# Mutating a nanobody against a Thermosporothrix protein

The starting design is a nanobody of 116 residues that lays its CDR3 loop across the target, a pyridoxamine 5'-phosphate oxidase N-terminal domain-containing protein from Thermosporothrix. All structures and outcomes here come from prediction, and no binding was measured.

Target sequence: MTLAEQFQKLLSQPNNAIVAVNRAEGGPQITPIWYVWDGESFYFSTTKDRAKYRLIQHDPAISLLVEDGPTYIAAYGKAEVLEDNPEAIARKILEKYVPADKVEEYLPMTQAPGRIIVKLHPDKFVTSSQVLMQRA

Starting nanobody: EVQLQASGGGLVQAGGSLRLSCAASRSLSSAYYPGWYRQAPGKQRELVASIDSNGDKDYPDSVKGRFAISRDNAENTVYLQMNSLKPEDTAVYYCNTEYGSLFDFWGQGTQVTVSS

Backbone model:
């Protein structure tokens, strides 16, 4: 296990992540998102008609922060766009953030045209303890 | 949990303007990404304006320079100012907000008809 248990626990909780996506000018776009962590990679969603998608296409280097006050973890890496079957990941995200008996009811509301998944396999972590293995 | 009410549609001559309003039942915090979509008969629904938590606005080329999205956080309302309207802008307009960059909430549509 490359992350201390407190950070594994943080990533399993339904806190928002803050994602930073580079812009050519004016500093990064910073937005809150829902996500899942599978032990190796972060997954979140957007649609092709939103700015986040175009910015990632120009510069795939992104950053992601999760915190709950004094405890935080930041992840850095390159975004990979996954277009095949975004429904499977949307379901996993809903399972994390909404009651289990609402997942099937809410799933259709996540299937806007042009929906894609962004995968972040981190190159680097920074944590509140400043102790981090660089392995993913 | 979020209810959206769009209004302001109507009939207008080409070259004219309309302002659409979308009232939200609650404050749209930074996790919400408001936008406006439209759908003409027999066509797919398309995004025509969006605004993120940073205030960055986005438009497709078909409306860029003619449409402007804005919001009033005190009134929980998002606006779409449509100028230089063309017959091809005729559609039902829907306000929307994303939550968590995944989950969509939709308002009822408002008809915009642009006569030549």
């Amino acid at each position: 296990m490359t992350l201390a248990e407190q950070f594994q626990k943080l990533l399993s909780q339904p806190n928002n992540a803050i994602v930073a996506v580079n812009r050519a000018e004016g500093g990064p776009q910073i937005t809150p998102i829902w996500y899942v962590w599978d032990g190796e990679s972060f997954y979140f969603s957007t649609t092709k008609d939103r700015a986040k998608y175009r910015l990632i296409q120009h510069d795939p280097a992104i950053s992601l922060l999760v915190e709950d006050g004094p405890t935080y973890i930041a992840a850095y890496g390159k975004a990979e766009v996954l277009e095949d079957n975004p429904e499977a990941i949307a379901r996993k995200i809903l399972e994390k953030y909404v009651p289990a008996d609402k997942v099937e009811e809410y799933l259709p509301m996540t299937q806007a045209p042009g929906r894609i998944i962004v995968k972040l396999h981190p190159d680097k972590f920074v944590t509140s303890s400043q102790v981090l293995m660089q392995r993913a | 949990e979020v209810q959206l009410q769009a209004s302001g549609g109507g009939l207008v001559q080409a070259g004219g303007s309309l302002r659409l309003s979308c009232a939200a039942s609650r404050s749209l915090s930074s996790a919400y990404y408001p936008g406006w979509y439209r759908q003409a008969p027999g066509k797919q629904r398309e995004l025509v304006a969006s605004i993120d938590s940073n205030g960055d606005k986005d438009y497709p080329d078909s409306v860029k320079g003619r449409f402007a999205i804005s919001r009033d956080n005190a009134e929980n309302t998002v606006y779409l100012q449509m100028n230089s309207l063309k017959p091809e802008d005729t559609a039902v307009y829907y306000c929307n907000t994303e939550y968590g960059s995944l989950f969509d909430f939709w308002g009822q549509g408002t008809q915009v008809t642009v006569s030549s």

Numbering is sequential along each chain. In CDR3, Gly100 pairs its backbone with the target's Trp34, while Leu102 and Phe103 rest against nonpolar helical surface. The binder's Asp56, Asp58, Glu98 and Asp104 form salt bridges with target arginines. Each step mutates the running best, initially this design.

## Step 1: Ser30→Pro, Asp56→Thr and Tyr99→Thr

The binder's Ser30 grazes target Pro32, Asp56 pairs with target Arg23, and Tyr99 lies against target Trp34. Replacing all three is predicted to be deleterious. No reliable pose emerges; losing a charge pair and an aromatic contact together may be responsible.

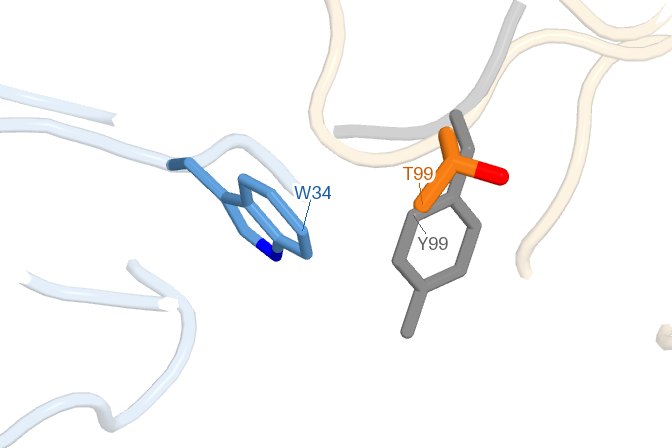
Tyr99→Thr beside Trp34, with the old side chain gray, the new one orange and target residues blue. Dashes in these pictures mark polar contacts in a single prediction; the text counts only contacts that most of the models share.

## Step 2: Gly100→Pro

Gly100 hydrogen-bonds to the backbone of target Trp34. Proline here is predicted to be harmful, and the variant cannot be placed with confidence. Proline lacks an amide hydrogen and restricts the backbone, either of which could disrupt the pairing.

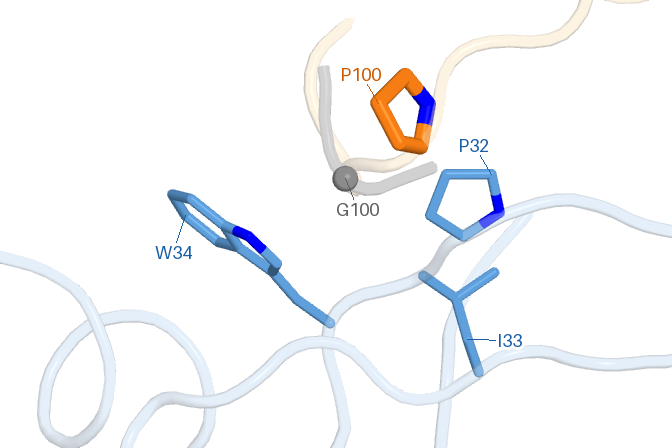
Gly100→Pro with target Pro32, Ile33 and Trp34.

## Step 3: Pro34→Ser and Leu102→Phe

The binder's Pro34 only brushes target Arg50, whereas Leu102 fills a pocket lined by target Ala90, Ile93, Leu94, Thr110 and Arg115. The pair is predicted to be deleterious. Ser34 makes no lasting contact. Phe102 also reaches target Trp34 and Ser45, but Tyr99 and Gly100 lose their hold on Trp34, suggesting that the ring displaces the loop.

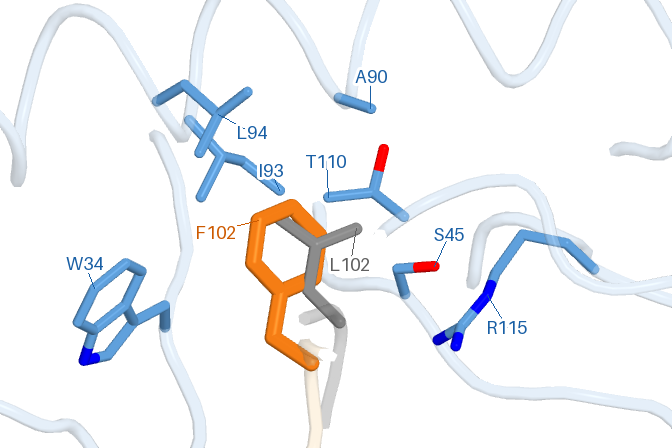
Leu102→Phe among target Trp34, Ser45, Ala90, Ile93, Leu94 and Thr110.

## Step 4: Tyr33→Phe and Phe103→Leu

The binder's Tyr33 sits on target Thr31 and Pro32, with a backbone hydrogen bond to Arg50. Phe103 covers target Leu94, Tyr106, Met109 and Thr110. These mutations are predicted to be beneficial, and both enter the running best.

Phe33 keeps the packing without the hydrogen bond, and Leu103 settles against target Trp34, Tyr106 and Met109. In CDR2, Ser53 and Asn54 gain contacts along the target strand from Gln29 to Thr31. The binder may be seating better overall, though neither mutation can be credited alone.

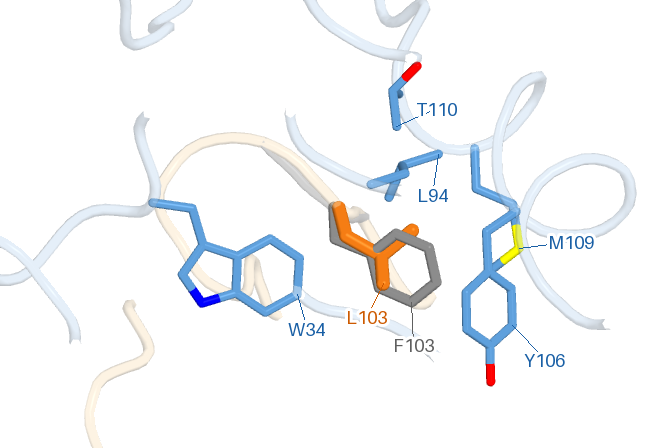
Phe103→Leu with target Trp34, Leu94, Tyr106, Met109 and Thr110.

## Step 5: Leu102→Met and Asp104→Phe

Leu102 occupies its pocket, and Asp104 pairs with target Arg115 while bonding to the backbone of Met109. The prediction is that this combination is harmful. Met102 gains target Trp34 but leaves Leu94, and Phe104 keeps the backbone bond and meets target Ala112. Both Asp104's and Glu98's salt bridges to Arg115 disappear, a likely cost even though Glu98 turns to target Arg50.

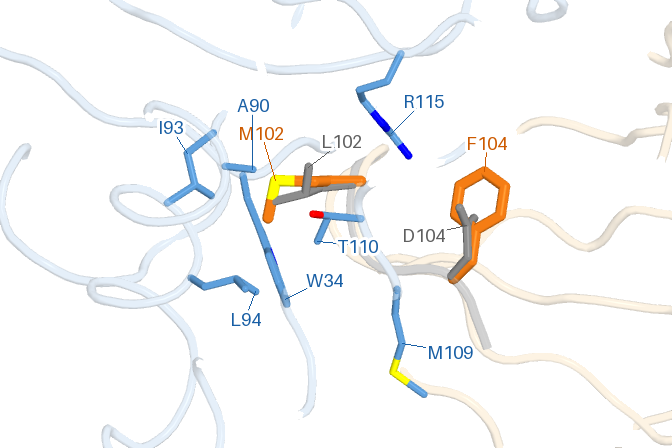
Leu102→Met and Asp104→Phe near target Trp34, Leu94, Met109 and Arg115.

## Step 6: Asp52→Ser and Leu102→Trp

Asp52 hydrogen-bonds to target Gln29, and Leu102 lies between the target's helices. Together the mutations are predicted to be strongly deleterious. Ser52 hardly reaches the target. Trp102 extends to target Trp34, Ser45 and Ile117, but Asn54 loses its strand contacts and Asp104 its backbone bond. The indole may wedge the binder out of position.

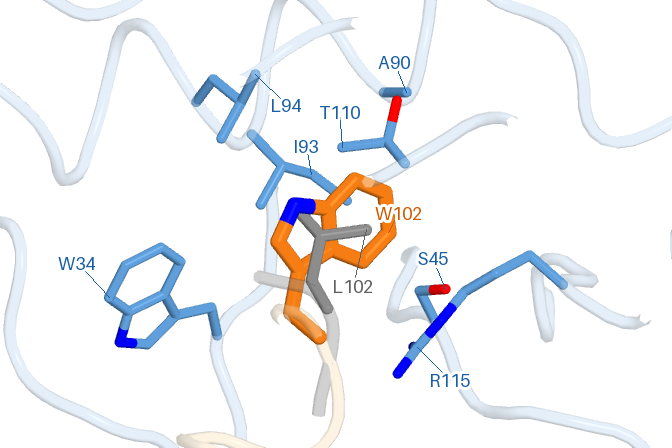
Leu102→Trp among target Trp34, Ser45, Ala90, Ile93, Leu94 and Thr110.

## Step 7: Gly35→Tyr

Gly35, in CDR1, makes only glancing contact with target Arg50. Tyrosine is predicted to be helpful and is carried forward. Its ring lies against Arg50, as does the binder's Glu98, while framework Tyr37 gains hydrogen bonds to target Asp49 and Arg50. Aromatic rings suit arginine's flat, charged end, and this one probably fills a gap left by glycine.

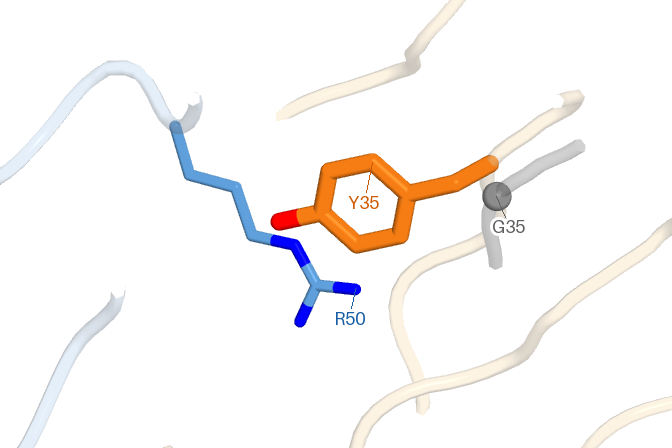
Gly35→Tyr beside target Arg50.

## Step 8: Ser101→Tyr

Ser101 touches target Ile33 and hydrogen-bonds to the backbone of Ser45, while its own backbone bonds to Arg115. Tyrosine is predicted to be very harmful. It spreads over target Thr31, Pro32 and Ile33, losing the Ser45 bond, and the binder's Phe33 loses Thr31 and Pro32. The ring appears to compete with CDR1 for the same surface.

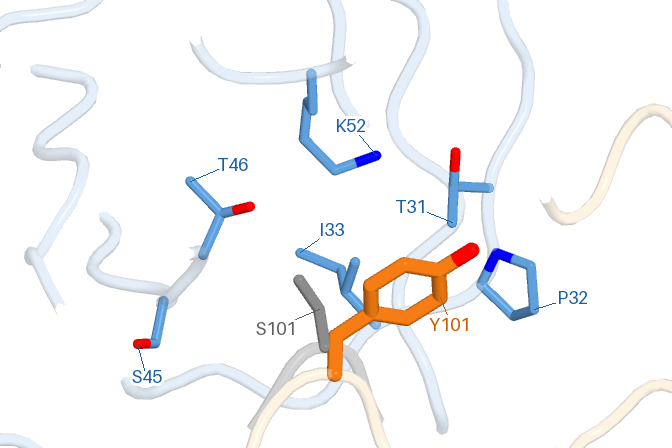
Ser101→Tyr with target Thr31, Pro32, Ile33 and Ser45.

## Step 9: Asn96→Asp and Leu102→Phe

Asn96 hydrogen-bonds to target Arg50, and Leu102 remains in its nonpolar pocket. This pair is predicted to be highly deleterious, with no dependable pose. Phenylalanine may crowd the pocket, but the effect of the added charge cannot be separated from it.

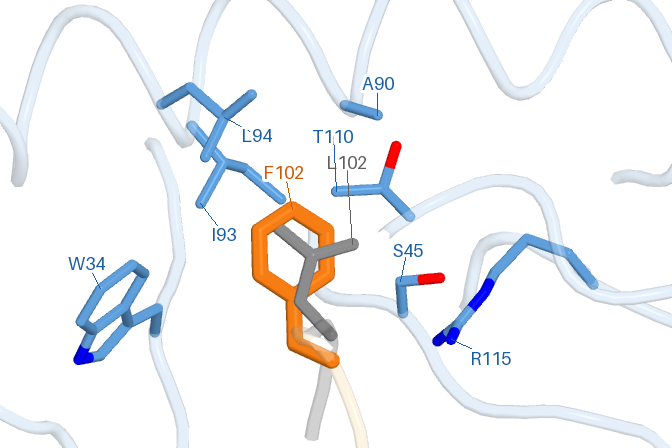
Leu102→Phe with target Trp34, Ala90, Ile93, Leu94 and Thr110.

## Step 10: Ser53→Asn, Ser101→Leu and Leu103→Tyr

Ser53 bonds to target Ile30 and Thr31, Ser101 bonds to target Ser45, and Leu103 contacts target Trp34 and Tyr106. A large deleterious effect is predicted. The model finds no convincing placement, perhaps because all three side chains grow and leucine cannot replace serine's hydrogen bond.

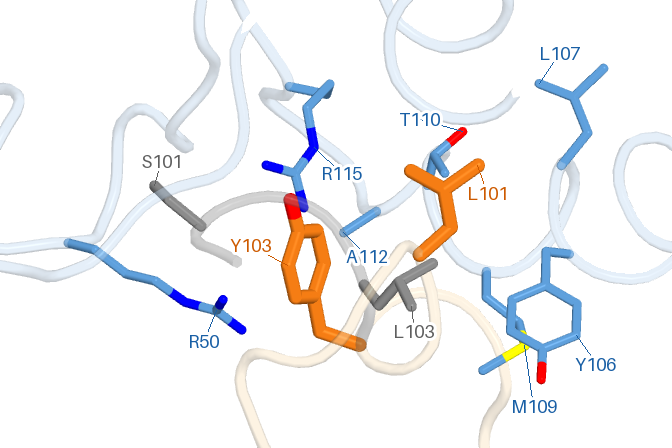
Ser101→Leu and Leu103→Tyr, overlaid on the earlier design's pose, near target Arg50, Tyr106, Met109 and Arg115.

## Step 11: Ser101→Pro

Ser101 sits against target Ile33 and offers its hydroxyl to the backbone of Ser45. The mutation is predicted to be severely harmful. Pro101 retains the Ile33 contact and the backbone bond to target Arg115, but not the Ser45 bond. As with tyrosine, this points to the value of a small hydroxyl, although proline's rigidity may contribute.

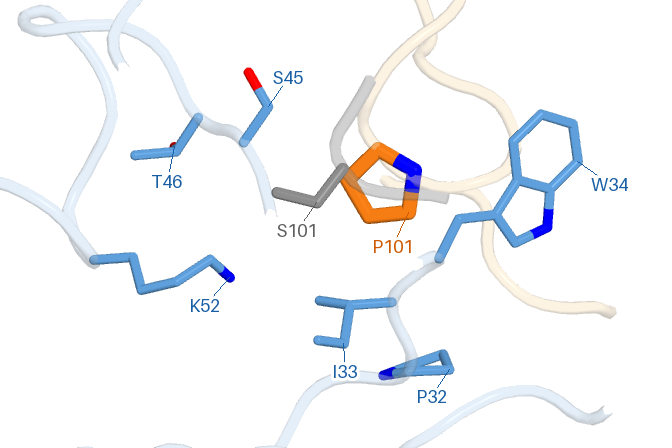
Ser101→Pro with target Ile33, Ser45, Thr46 and Lys52.

## Step 12: Glu98→Asp and Leu103→Glu

Glu98 lies along target Arg50 and forms a salt bridge with it; Leu103 meets target Trp34 and Tyr106. The two changes are predicted to be strongly deleterious, and the pose becomes uncertain. Aspartate may fall short of the arginine, while glutamate puts a charge against a largely nonpolar surface.

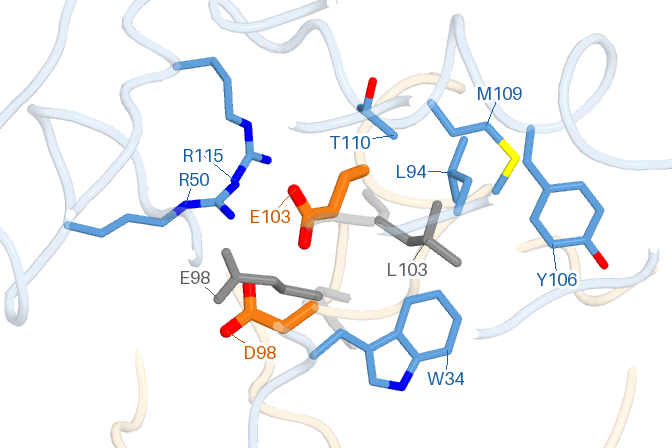
Leu103→Glu and Glu98→Asp, overlaid on the earlier design's pose, with target Trp34, Arg50, Tyr106 and Arg115.

## Step 13: Tyr32→Phe, Asp52→Leu and Gly100→Met

The binder's Tyr32 has no persistent contact, Asp52 now only skims target Gln29, and Gly100 bonds to the backbone of target Trp34. This set is predicted to be beneficial, and all three join the running best.

Phe32 still makes no steady contact, and Leu52 rests on target Ala51. Met100 preserves the backbone pairing while covering target Asn16, Pro32, Ile33 and Trp34. The binder's Phe33 and Ser53 lose target Thr31, and Ser53 gains a bond to Gln29. Added nonpolar packing plausibly explains the gain, though its source is not isolated.

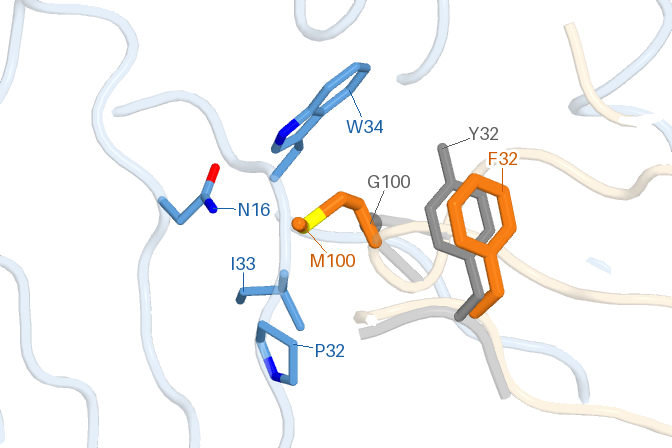
Gly100→Met and Tyr32→Phe with target Asn16, Pro32, Ile33 and Trp34.

## Step 14: Tyr35→Met, Leu103→Tyr and Asp104→Trp

Tyr35 leans on target Arg50, and Leu103 on target Trp34, Tyr106 and Met109. Asp104 now bridges both target Arg50 and Arg115. Changing them together is predicted to be very harmful. Met35 keeps its contact, Tyr103 adds target Thr110, and Trp104 reaches target Thr47 and Ala112. This packing probably cannot repay the loss of Asp104's salt bridges and of Asn96's bond to Arg50.

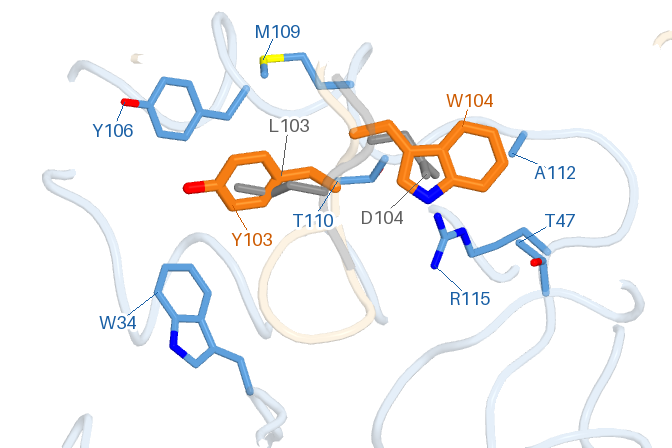
Leu103→Tyr and Asp104→Trp with target Trp34, Thr47, Tyr106, Ala112 and Arg115.

## Step 15: Tyr35→Asp

Tyr35 presses against target Arg50. Aspartate in its place is predicted to be highly deleterious. It forms a salt bridge with Arg50, but the ring's packing is gone and the binder's Phe33 leaves target Pro32. With Glu98 and Asp104 already paired to this arginine, another acid probably offers less than a ring.

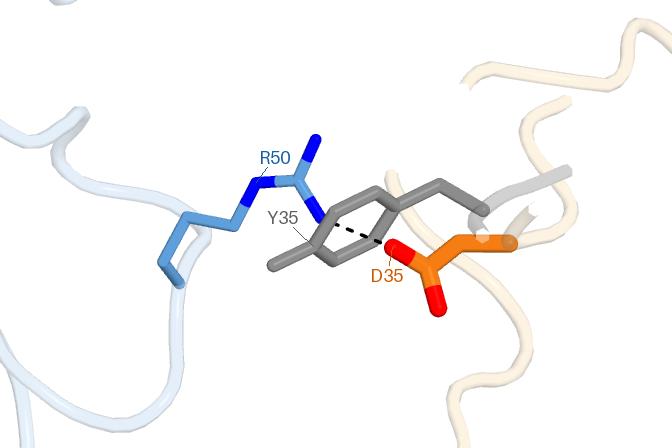
Tyr35→Asp beside target Arg50.

## The resulting design

The overall best comes from step 13 and carries Tyr32→Phe, Tyr33→Phe, Gly35→Tyr, Asp52→Leu, Gly100→Met and Phe103→Leu. It is predicted to be far better than the start, with a confidently modelled interface.

Final nanobody: EVQLQASGGGLVQAGGSLRLSCAASRSLSSAFFPYWYRQAPGKQRELVASILSNGDKDYPDSVKGRFAISRDNAENTVYLQMNSLKPEDTAVYYCNTEYMSLLDFWGQGTQVTVSS

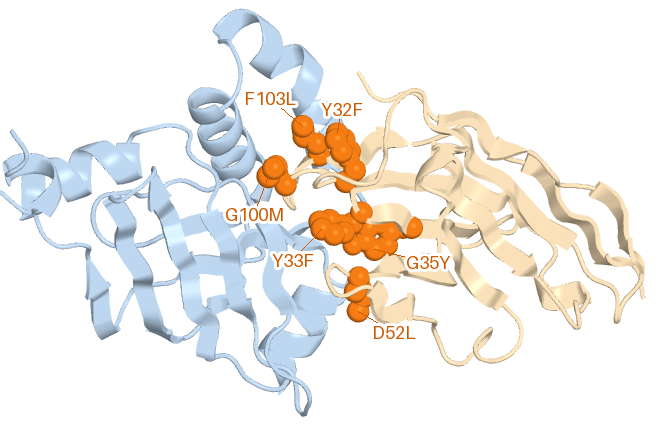
The final complex, with the target pale blue, the binder pale orange and side chains that differ from the start as orange spheres.

## What this target wants from a binder

The predictions favor a CDR3 that keeps its backbone bonds to target Trp34, Met109 and Arg115. Binder position 100 accommodates methionine, 101 prefers a small hydroxyl directed at target Ser45, and leucines at 102 and 103 suit the nonpolar surface between target Trp34 and the helices.

Around target Arg50 and Arg115, they favor an aromatic ring at binder position 35, supported by Tyr37, Asn96 and the acids Glu98 and Asp104. In CDR2, Leu52 meets target Ala51, Ser53 bonds to the neighboring strand, and Asp56 and Asp58 pair with target Arg23 and Arg54.

The clearest changes to avoid are proline at 100 or 101, tyrosine at 101 and aspartate at 35. Replacing Leu102, placing tyrosine or glutamate at 103, and removing the charge at 104 also appear unfavorable, although each was tested only alongside other mutations.